# Reading a minibinder interface on a NIPSNAP domain

The binder covers a mixed surface on its target, a NIPSNAP domain-containing protein from Alphaproteobacteria. Strands, helices and a loop contribute nonpolar side chains, while nearby loop segments offer proline rings and exposed backbone. The 66-residue minibinder meets this surface with two helices and the loop between them.

Target sequence: MFEFRFYSVAPGRMASELALVHDMGFAGAPEEPGGPPAHAGSLWDRYGVHRPLGSWAVLSGRQAPGFLYIIRWNSMKERDERFPRFWTDPFWRARRAELTDGQPLVDSIETWLLEPSAAWCKAGTDPVPGPVGGVHELRIENVLNGSQAEAADRLGGVDLPALRELGARLLGVFEVTIGPERPRFVTLLAWPDLDTQQRAWFAMDRHPVVRAQRERERRRHGRDLLGPADAYLLEPISWNLPHADLGVAP

Starting binder: GPIVQRLFFLARRRFYRDPEIGEQVYNFEQAIYRDSGGEDTPENIAAVRRFVRRVSRAYARKQRAR

Backbone model:
Amino acid sequence: MFEFRFYSVAPGRMASELALVHDMGFAGAPEEPGGPPAHAGSLWDRYGVHRPLGSWAVLSGRQAPGFLYIIRWNSMKERDERFPRFWTDPFWRARRAELTDGQPLVDSIETWLLEPSAAWCKAGTDPVPGPVGGVHELRIENVLNGSQAEAADRLGGVDLPALRELGARLLGVFEVTIGPERPRFVTLLAWPDLDTQQRAWFAMDRHPVVRAQRERERRRHGRDLLGPADAYLLEPISWNLPHADLGVAP
Amino acid sequence: GPIVQRLFFLARRRFYRDPEIGEQVYNFEQAIYRDSGGEDTPENIAAVRRFVRRVSRAYARKQRAR
């Protein structure tokens, strides 16, 4: 299962939030009685918290400024056994208190649980290895309830191939299993730059195959199969760049 | 609108790690959305561009003072 963590970062606190996450997950943990050696890994490694598949600053959209990261868990049981123990760690609490300095770093946290969509399998994976930089985009689309299979076929068979031709790389496609306003698809894209992203969506609005498919859907259902996207522009964080397909198979 | 949104994305991408300027960008963006909904009017676009120039100069001064 996949856990998306959306943090609403207090104004002016992004540098401190990034420092906290870096120190917990990407710097060596200090030696502590009963803990691993400092060179053995991060504080997250000490508690068996999986390294996030990626981390992002959320720089546009309703929840900007914000911070997003994605953890994969083998099960809810694994998450419940490991993540809460990290939250009680004295070093993490002390470091958070130091960086907070009387002002909260984070105003709120939203946690969503997700599974890969059939749209991801239909779109196919990207075989090019390695981390993906540039400008990333998170898209959230409400699905016409009861039409999830048809929506996945259109997203994976029509929209995503067109976006790839226009310069996108696919990082992932998910269906929300626990979260607000279901059914919803979540699509994560990487673009080489903002200009490419802008030109791609201008072309998508005029794409004859995409438009024809939307017209067929409207005739069939009397409304759109996928609602308007709630879209977020993201900067991938340099010390936790995602890989194509988040390094997983759908 | 999309032009105002893109101007704020670029400003945030450049400045979000600076606590003082990052907060100024946030507060200015809130004011633009509160007062006008972020529409791509010539007035809004010009106001955002002036703001970005102002904070860019302030940022450059901070870097030289290091």

All structures and binding effects here come from prediction, not measurement. Each step makes substitutions in the template, the best design so far. Residues belong to the binder unless marked as the target's.

## Helix 2 and the target's loops

Step 1. What is the computed effect of E23L on affinity?

Prediction: Affinity decreases, and the starting binder remains the template. E23, in helix 2, rests against target P11. Leucine might seem a natural partner for a proline ring, but the variant cannot be placed reliably on the target. This position may need a polar tip.

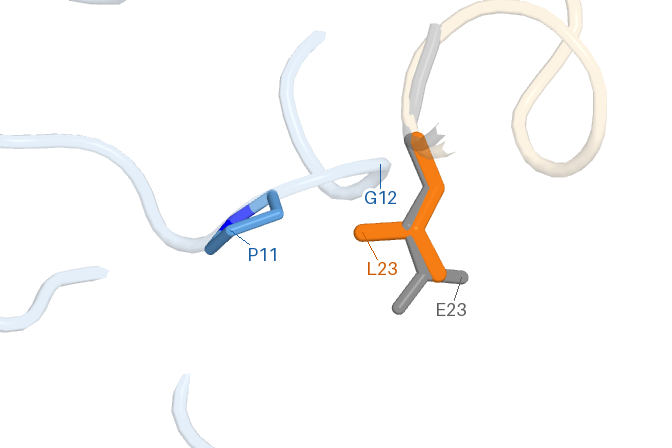
E23L overlaid on the earlier design's pose near target P11 and G12, with the old side chain gray, the new one orange and target residues blue. In every panel, a dashed line is a polar contact in that particular model; the text goes by what most predictions agree on, which may be fewer bonds.

Step 2. Is E29Q expected to bind worse than the template?

Prediction: No, it binds far better and becomes the template. E29 has no stable partner, whereas Q29 hydrogen-bonds to the backbone of target G61. An amide can donate a hydrogen bond where a carboxylate cannot, which plausibly explains the gain.

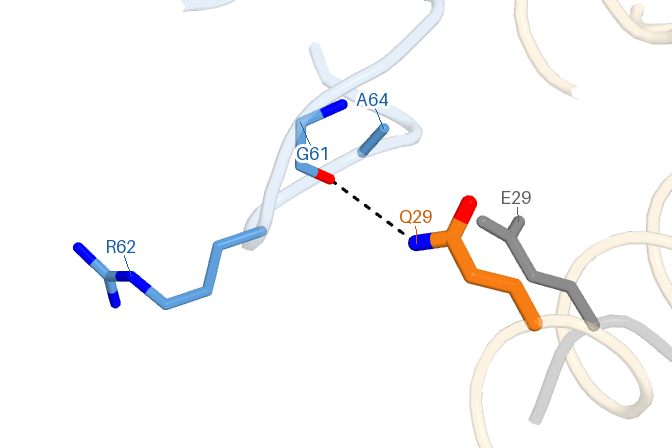
E29Q beside target G61, R62 and A64.

## The contact faces of both helices

Step 3. Do R6I and F9M together improve modelled binding?

Prediction: No, binding is far worse, and neither is kept. In helix 1, R6 lies against target L194 and hydrogen-bonds to target Q198, while F9 nestles among target L59, V135, L194, L233 and L234. The variant has no dependable bound arrangement. Losing the polar contact, the aromatic ring or both could be responsible.

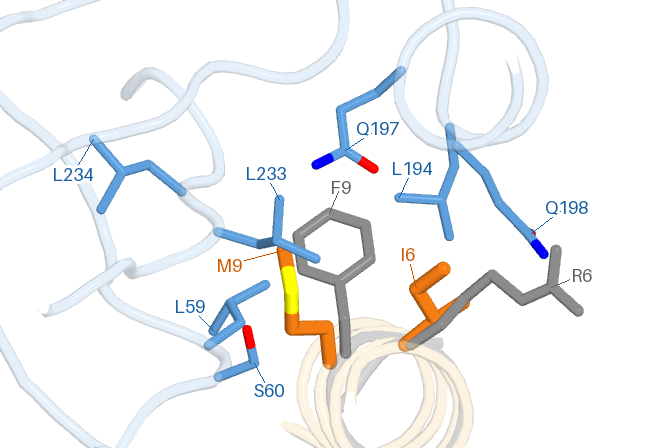
R6I and F9M overlaid on the earlier design's pose near target L59, L194, Q198 and L233.

Step 4. Is E23A predicted to strengthen or weaken binding?

Prediction: It weakens binding greatly, so E23 stays. Alanine removes most of the side chain that meets target P11, and the binder's placement again becomes uncertain. Since leucine also fares poorly, lost bulk is probably not the whole explanation.

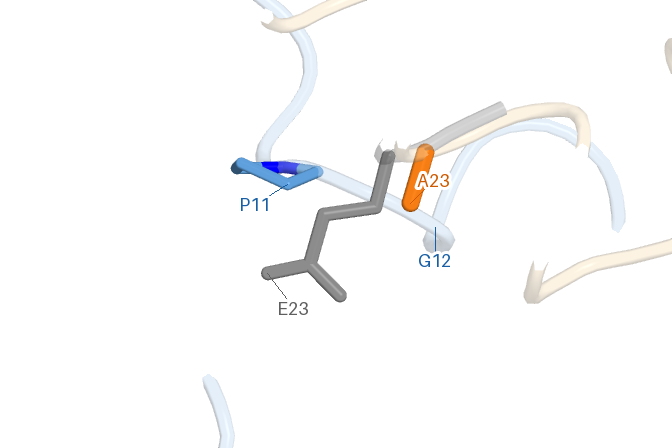
E23A beside target P11 and G12.

Step 5. How does Y26A affect computed affinity?

Prediction: Affinity increases, and A26 joins the template. Alanine still touches target P11 and P65, as tyrosine does. Elsewhere, Q5 and Q29 gain hydrogen bonds to the backbone of target A231 and A64, respectively, and Y33 meets target G61. The smaller side chain may let the binder settle closer.

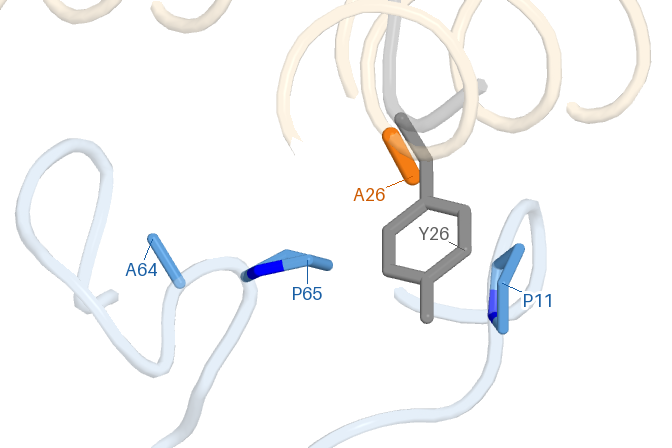
Y26A beside target P11, A64 and P65.

Step 6. Is E23K a poorer binder than the template in the model?

Prediction: No, they are comparable, and E23 is retained. Lysine leans on target P11 just as glutamate does. Although the template has changed since the leucine and alanine steps, this suggests that a flexible chain with a charged tip suits the site, whichever its sign.

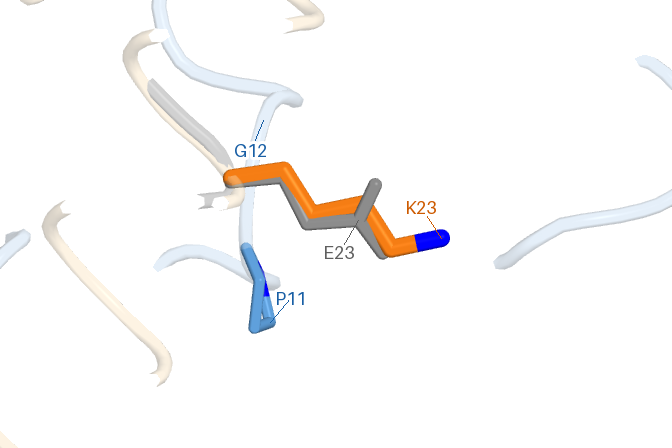
E23K beside target P11 and G12.

## Helix 1 and the surface around target L59

Step 7. Do F9M and R12K raise predicted affinity?

Prediction: No, it falls sharply, and both are discarded. In the template, F9 occupies the nonpolar patch, while R12 hydrogen-bonds to the backbone of target L59 and lies along target L59, A64 and P65. No trustworthy pose emerges for the variant. Both pairs containing F9M fare badly, which casts suspicion on methionine without isolating its effect.

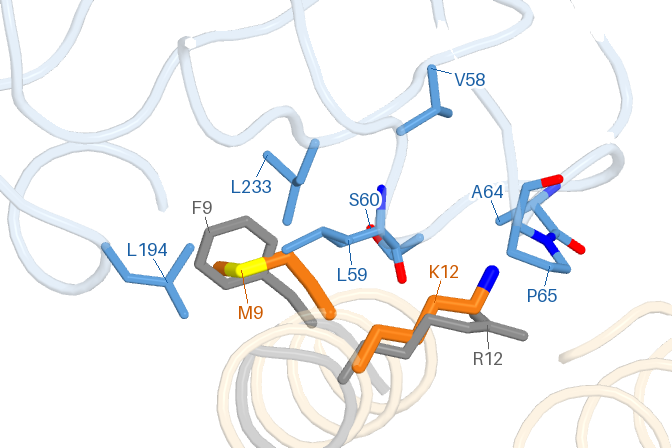
F9M and R12K overlaid on the earlier design's pose near target L59, A64, P65 and L233.

Step 8. Should we expect F8L to tighten or loosen binding?

Prediction: It loosens binding considerably, so F8 stays. F8 only grazes target L59 and S60, and leucine makes no lasting contact. F9 loses target L234 and Q29 loses its bond to target A64, although Q5 gains contact with target L233 and Y16 with target E235. The ring may help position the binder indirectly.

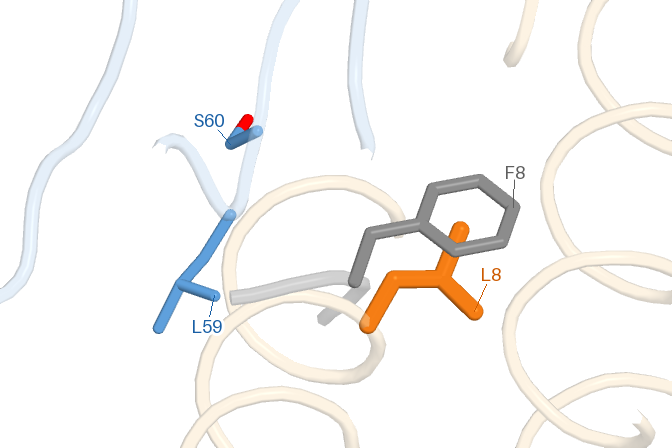
F8L beside target L59 and S60.

Step 9. What does F8M do to modelled affinity?

Prediction: Affinity drops steeply, and the template stands. Methionine also finds no steady partner. The same F9 and Q29 contacts disappear, along with the bond from Q5 to target A231, while Y16 again gains target E235. Two nonpolar replacements now point to a need for the ring's shape or bulk, though its sparse target contacts do not explain such large losses.

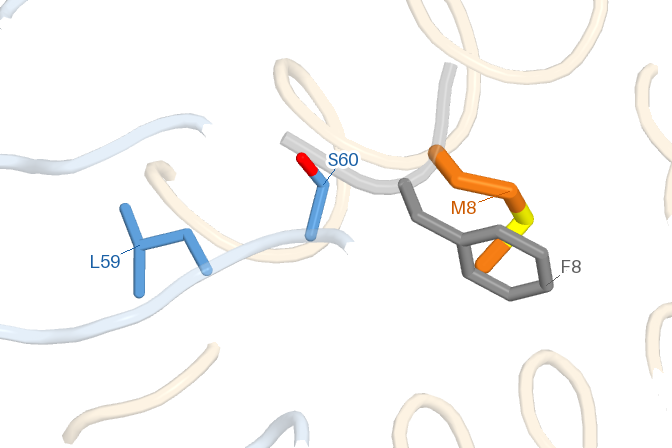
F8M beside target L59 and S60.

Step 10. Is R12N computed to bind less well than the template?

Prediction: No, it binds better and is carried forward. Asparagine preserves both the packing against target L59 and the hydrogen bond to its backbone, but gives up target A64 and P65. N27 now reaches target P11, while Q29 loses its bond to target A64. Perhaps a shorter side chain makes the same hydrogen bond at less cost in flexibility.

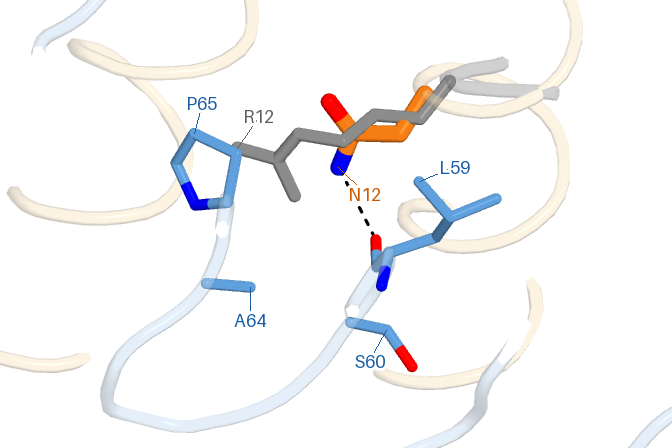
R12N beside target L59, S60, A64 and P65.

Step 11. Do F9Y and N27L make predicted binding stronger?

Prediction: No, it stays about the same, and neither is adopted. Y9 keeps phenylalanine's nonpolar partners and adds target E235. In helix 2, L27 touches target P11 as asparagine does. Both seem tolerated, although opposing effects could cancel.

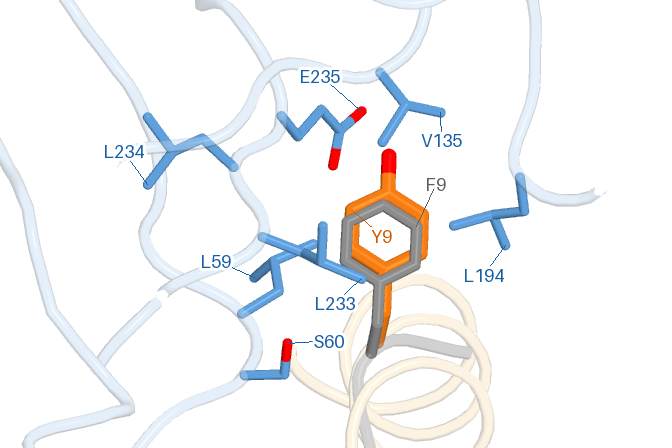
F9Y among target L59, V135, L194, L233, L234 and E235.

Step 12. Are Q5N and F9Y together expected to strengthen or weaken binding?

Prediction: Neither; binding is similar, and the template is unchanged. N5 retains the hydrogen bonds to target S60 and A231 but no longer touches target L233, and Y9 fills the same patch as F9. R13 loses contact with target E235, and Q29 its bond to target G61, without evident cost. Tyrosine again appears acceptable at position 9.

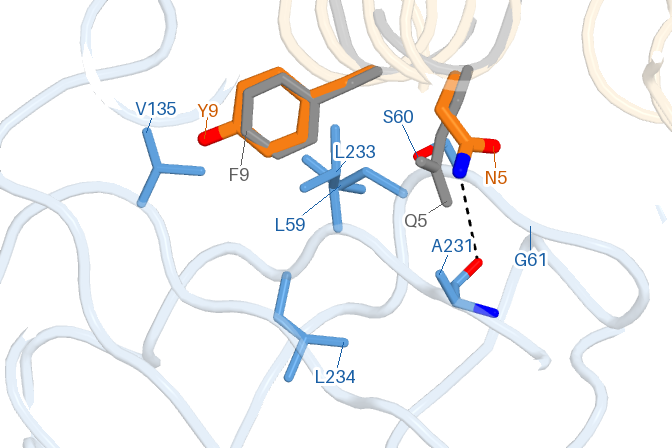
Q5N and F9Y near target L59, S60, A231 and L233.

Step 13. How does computed affinity respond to L10V?

Prediction: There is no discernible effect, and L10 remains. Leucine sits against target L194, which the shorter valine scarcely reaches. Close packing here seems to contribute little.

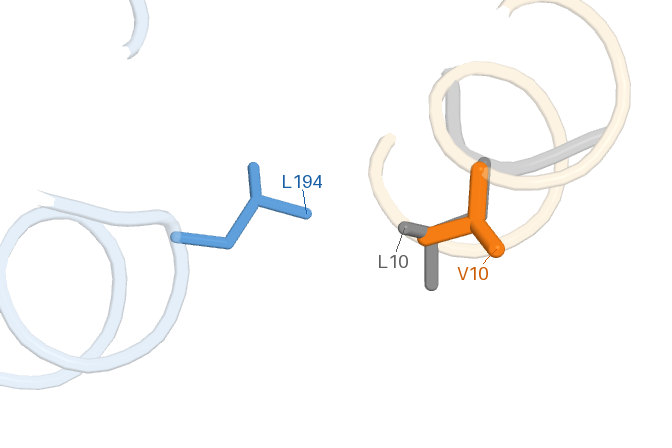
L10V beside target L194.

## Around target P11 and P65, and across to helix 1

Step 14. Is the variant with Q29N and Q30R predicted to bind worse than the template?

Prediction: No, it binds better, and both substitutions enter the template. N29 keeps the hydrogen bond to target G61 and adds packing against target A64. Where Q30 merely brushes the surface, R30 hydrogen-bonds to the backbone of target V9, Q63, A64 and P65, rests on target P11 and forms a salt bridge with target D107. In helix 1, F9 gains a backbone hydrogen bond with target L59, while Q5 loses one with target S60.

Arginine's positive charge and several donors suit backbone carbonyls beside an acidic residue. That is a plausible source of the gain, but neither substitution is tested alone.

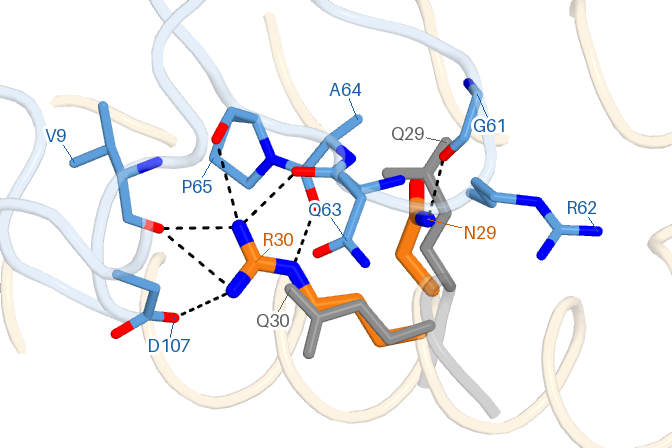
Q29N and Q30R near target V9, G61, Q63, A64, P65 and D107.

Step 15. Does A26L improve modelled binding?

Prediction: No, it binds worse, so A26 stays. Leucine contacts the same target prolines, P11 and P65, but other contacts shift. Q5 trades its bond to target A231 for one to target S60, N29 gains a bond to target A64, and R6 and N27 lose packing against target Q198 and P11, respectively. With both leucine and tyrosine trailing alanine, space here appears limited.

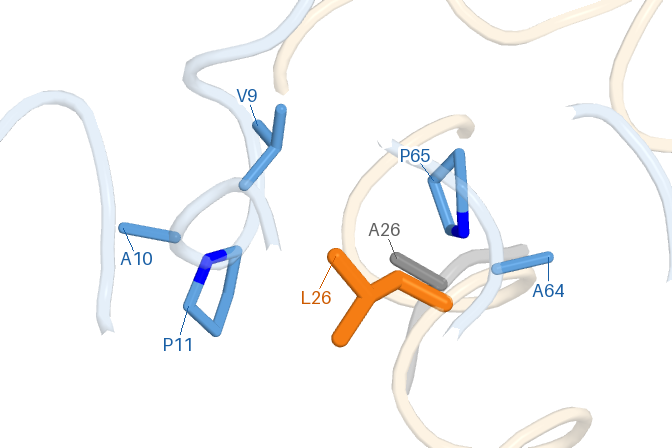
A26L near target V9, P11, A64 and P65.

Step 16. Are F9W and R30M predicted to strengthen or weaken binding?

Prediction: They weaken it and are set aside. W9 covers the nonpolar patch and reaches target E235, but lacks the backbone hydrogen bond with target L59. M30 holds none of arginine's contacts, and L10 parts from target L194. Gains elsewhere, including a salt bridge from R13 to target E235, apparently fall short. Losing the R30 network is a likely cause, though tryptophan's bulk may contribute.

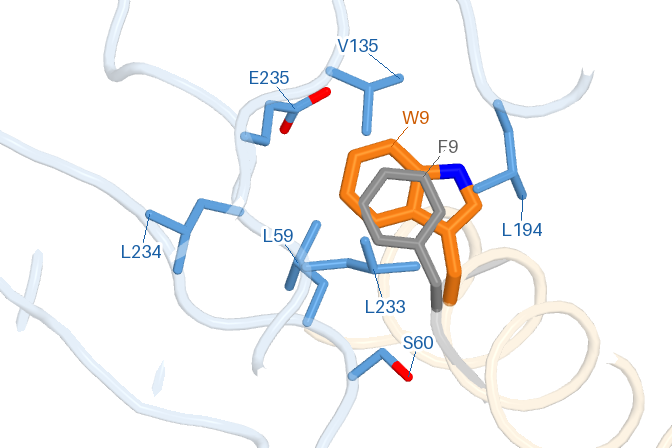
F9W among target L59, V135, L194, L233, L234 and E235.

Step 17. What effect do G22N and R30P have on computed affinity?

Prediction: Affinity decreases greatly, and the template is kept. G22 hardly meets target G12, whereas N22 hydrogen-bonds to the backbone of target G12, R13 and M14. P30, however, loses all of arginine's interactions, and F9 loses its backbone bond with target L59. Proline may also distort helix 2, but the pair leaves each substitution's share unresolved.

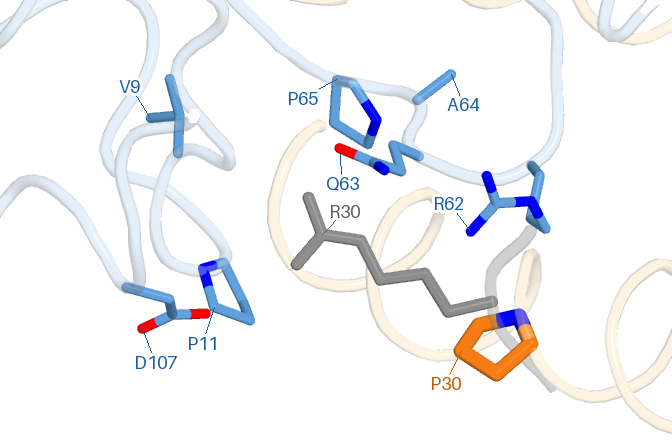
R30P near target V9, P11, Q63, A64, P65 and D107.

## The interface as a whole

The best design is the template from step 14. It carries R12N, Y26A, E29N and Q30R relative to the start and is predicted to bind far better, with a confidently modelled interface.

Final binder: GPIVQRLFFLANRRFYRDPEIGEQVANFNRAIYRDSGGEDTPENIAAVRRFVRRVSRAYARKQRAR

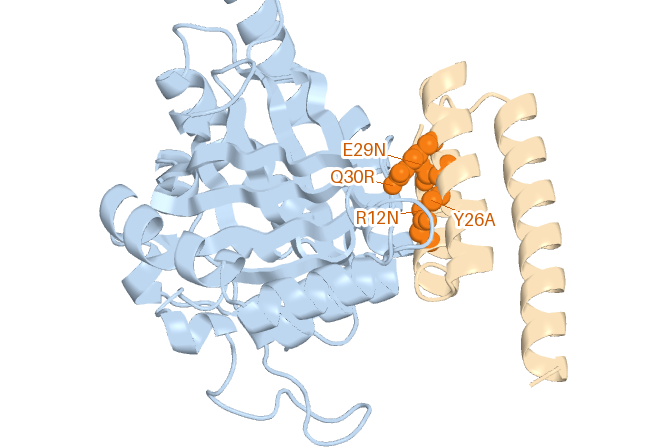
The final complex, with the target pale blue, the binder pale orange and side chains that differ from the start as orange spheres.

In helix 1, the predictions favor an aromatic ring at position 9 against target L59, V135, L194, L233 and L234: phenylalanine, or apparently tyrosine. They also favor phenylalanine at 8, despite its slight contact, and a compact amide at 12 for the backbone of target L59. Position 10 accepts leucine or valine. R6 engages target D195 and Q198, and R13, Y16 and R17 gather around target E235, but none of these binder residues is varied alone.

In helix 2, the predictions favor a long, charged side chain at 23, a small one at 26, a neutral amide at 29 for the backbone of target G61, and arginine at 30, introduced together with N29, for the target's exposed backbone and D107.

They argue against leucine or methionine at 8, leucine or alanine at 23, bulk at 26 and glutamate at 29. On the weaker evidence of paired substitutions, they also discourage isoleucine at 6, methionine or tryptophan at 9, and methionine or proline at 30.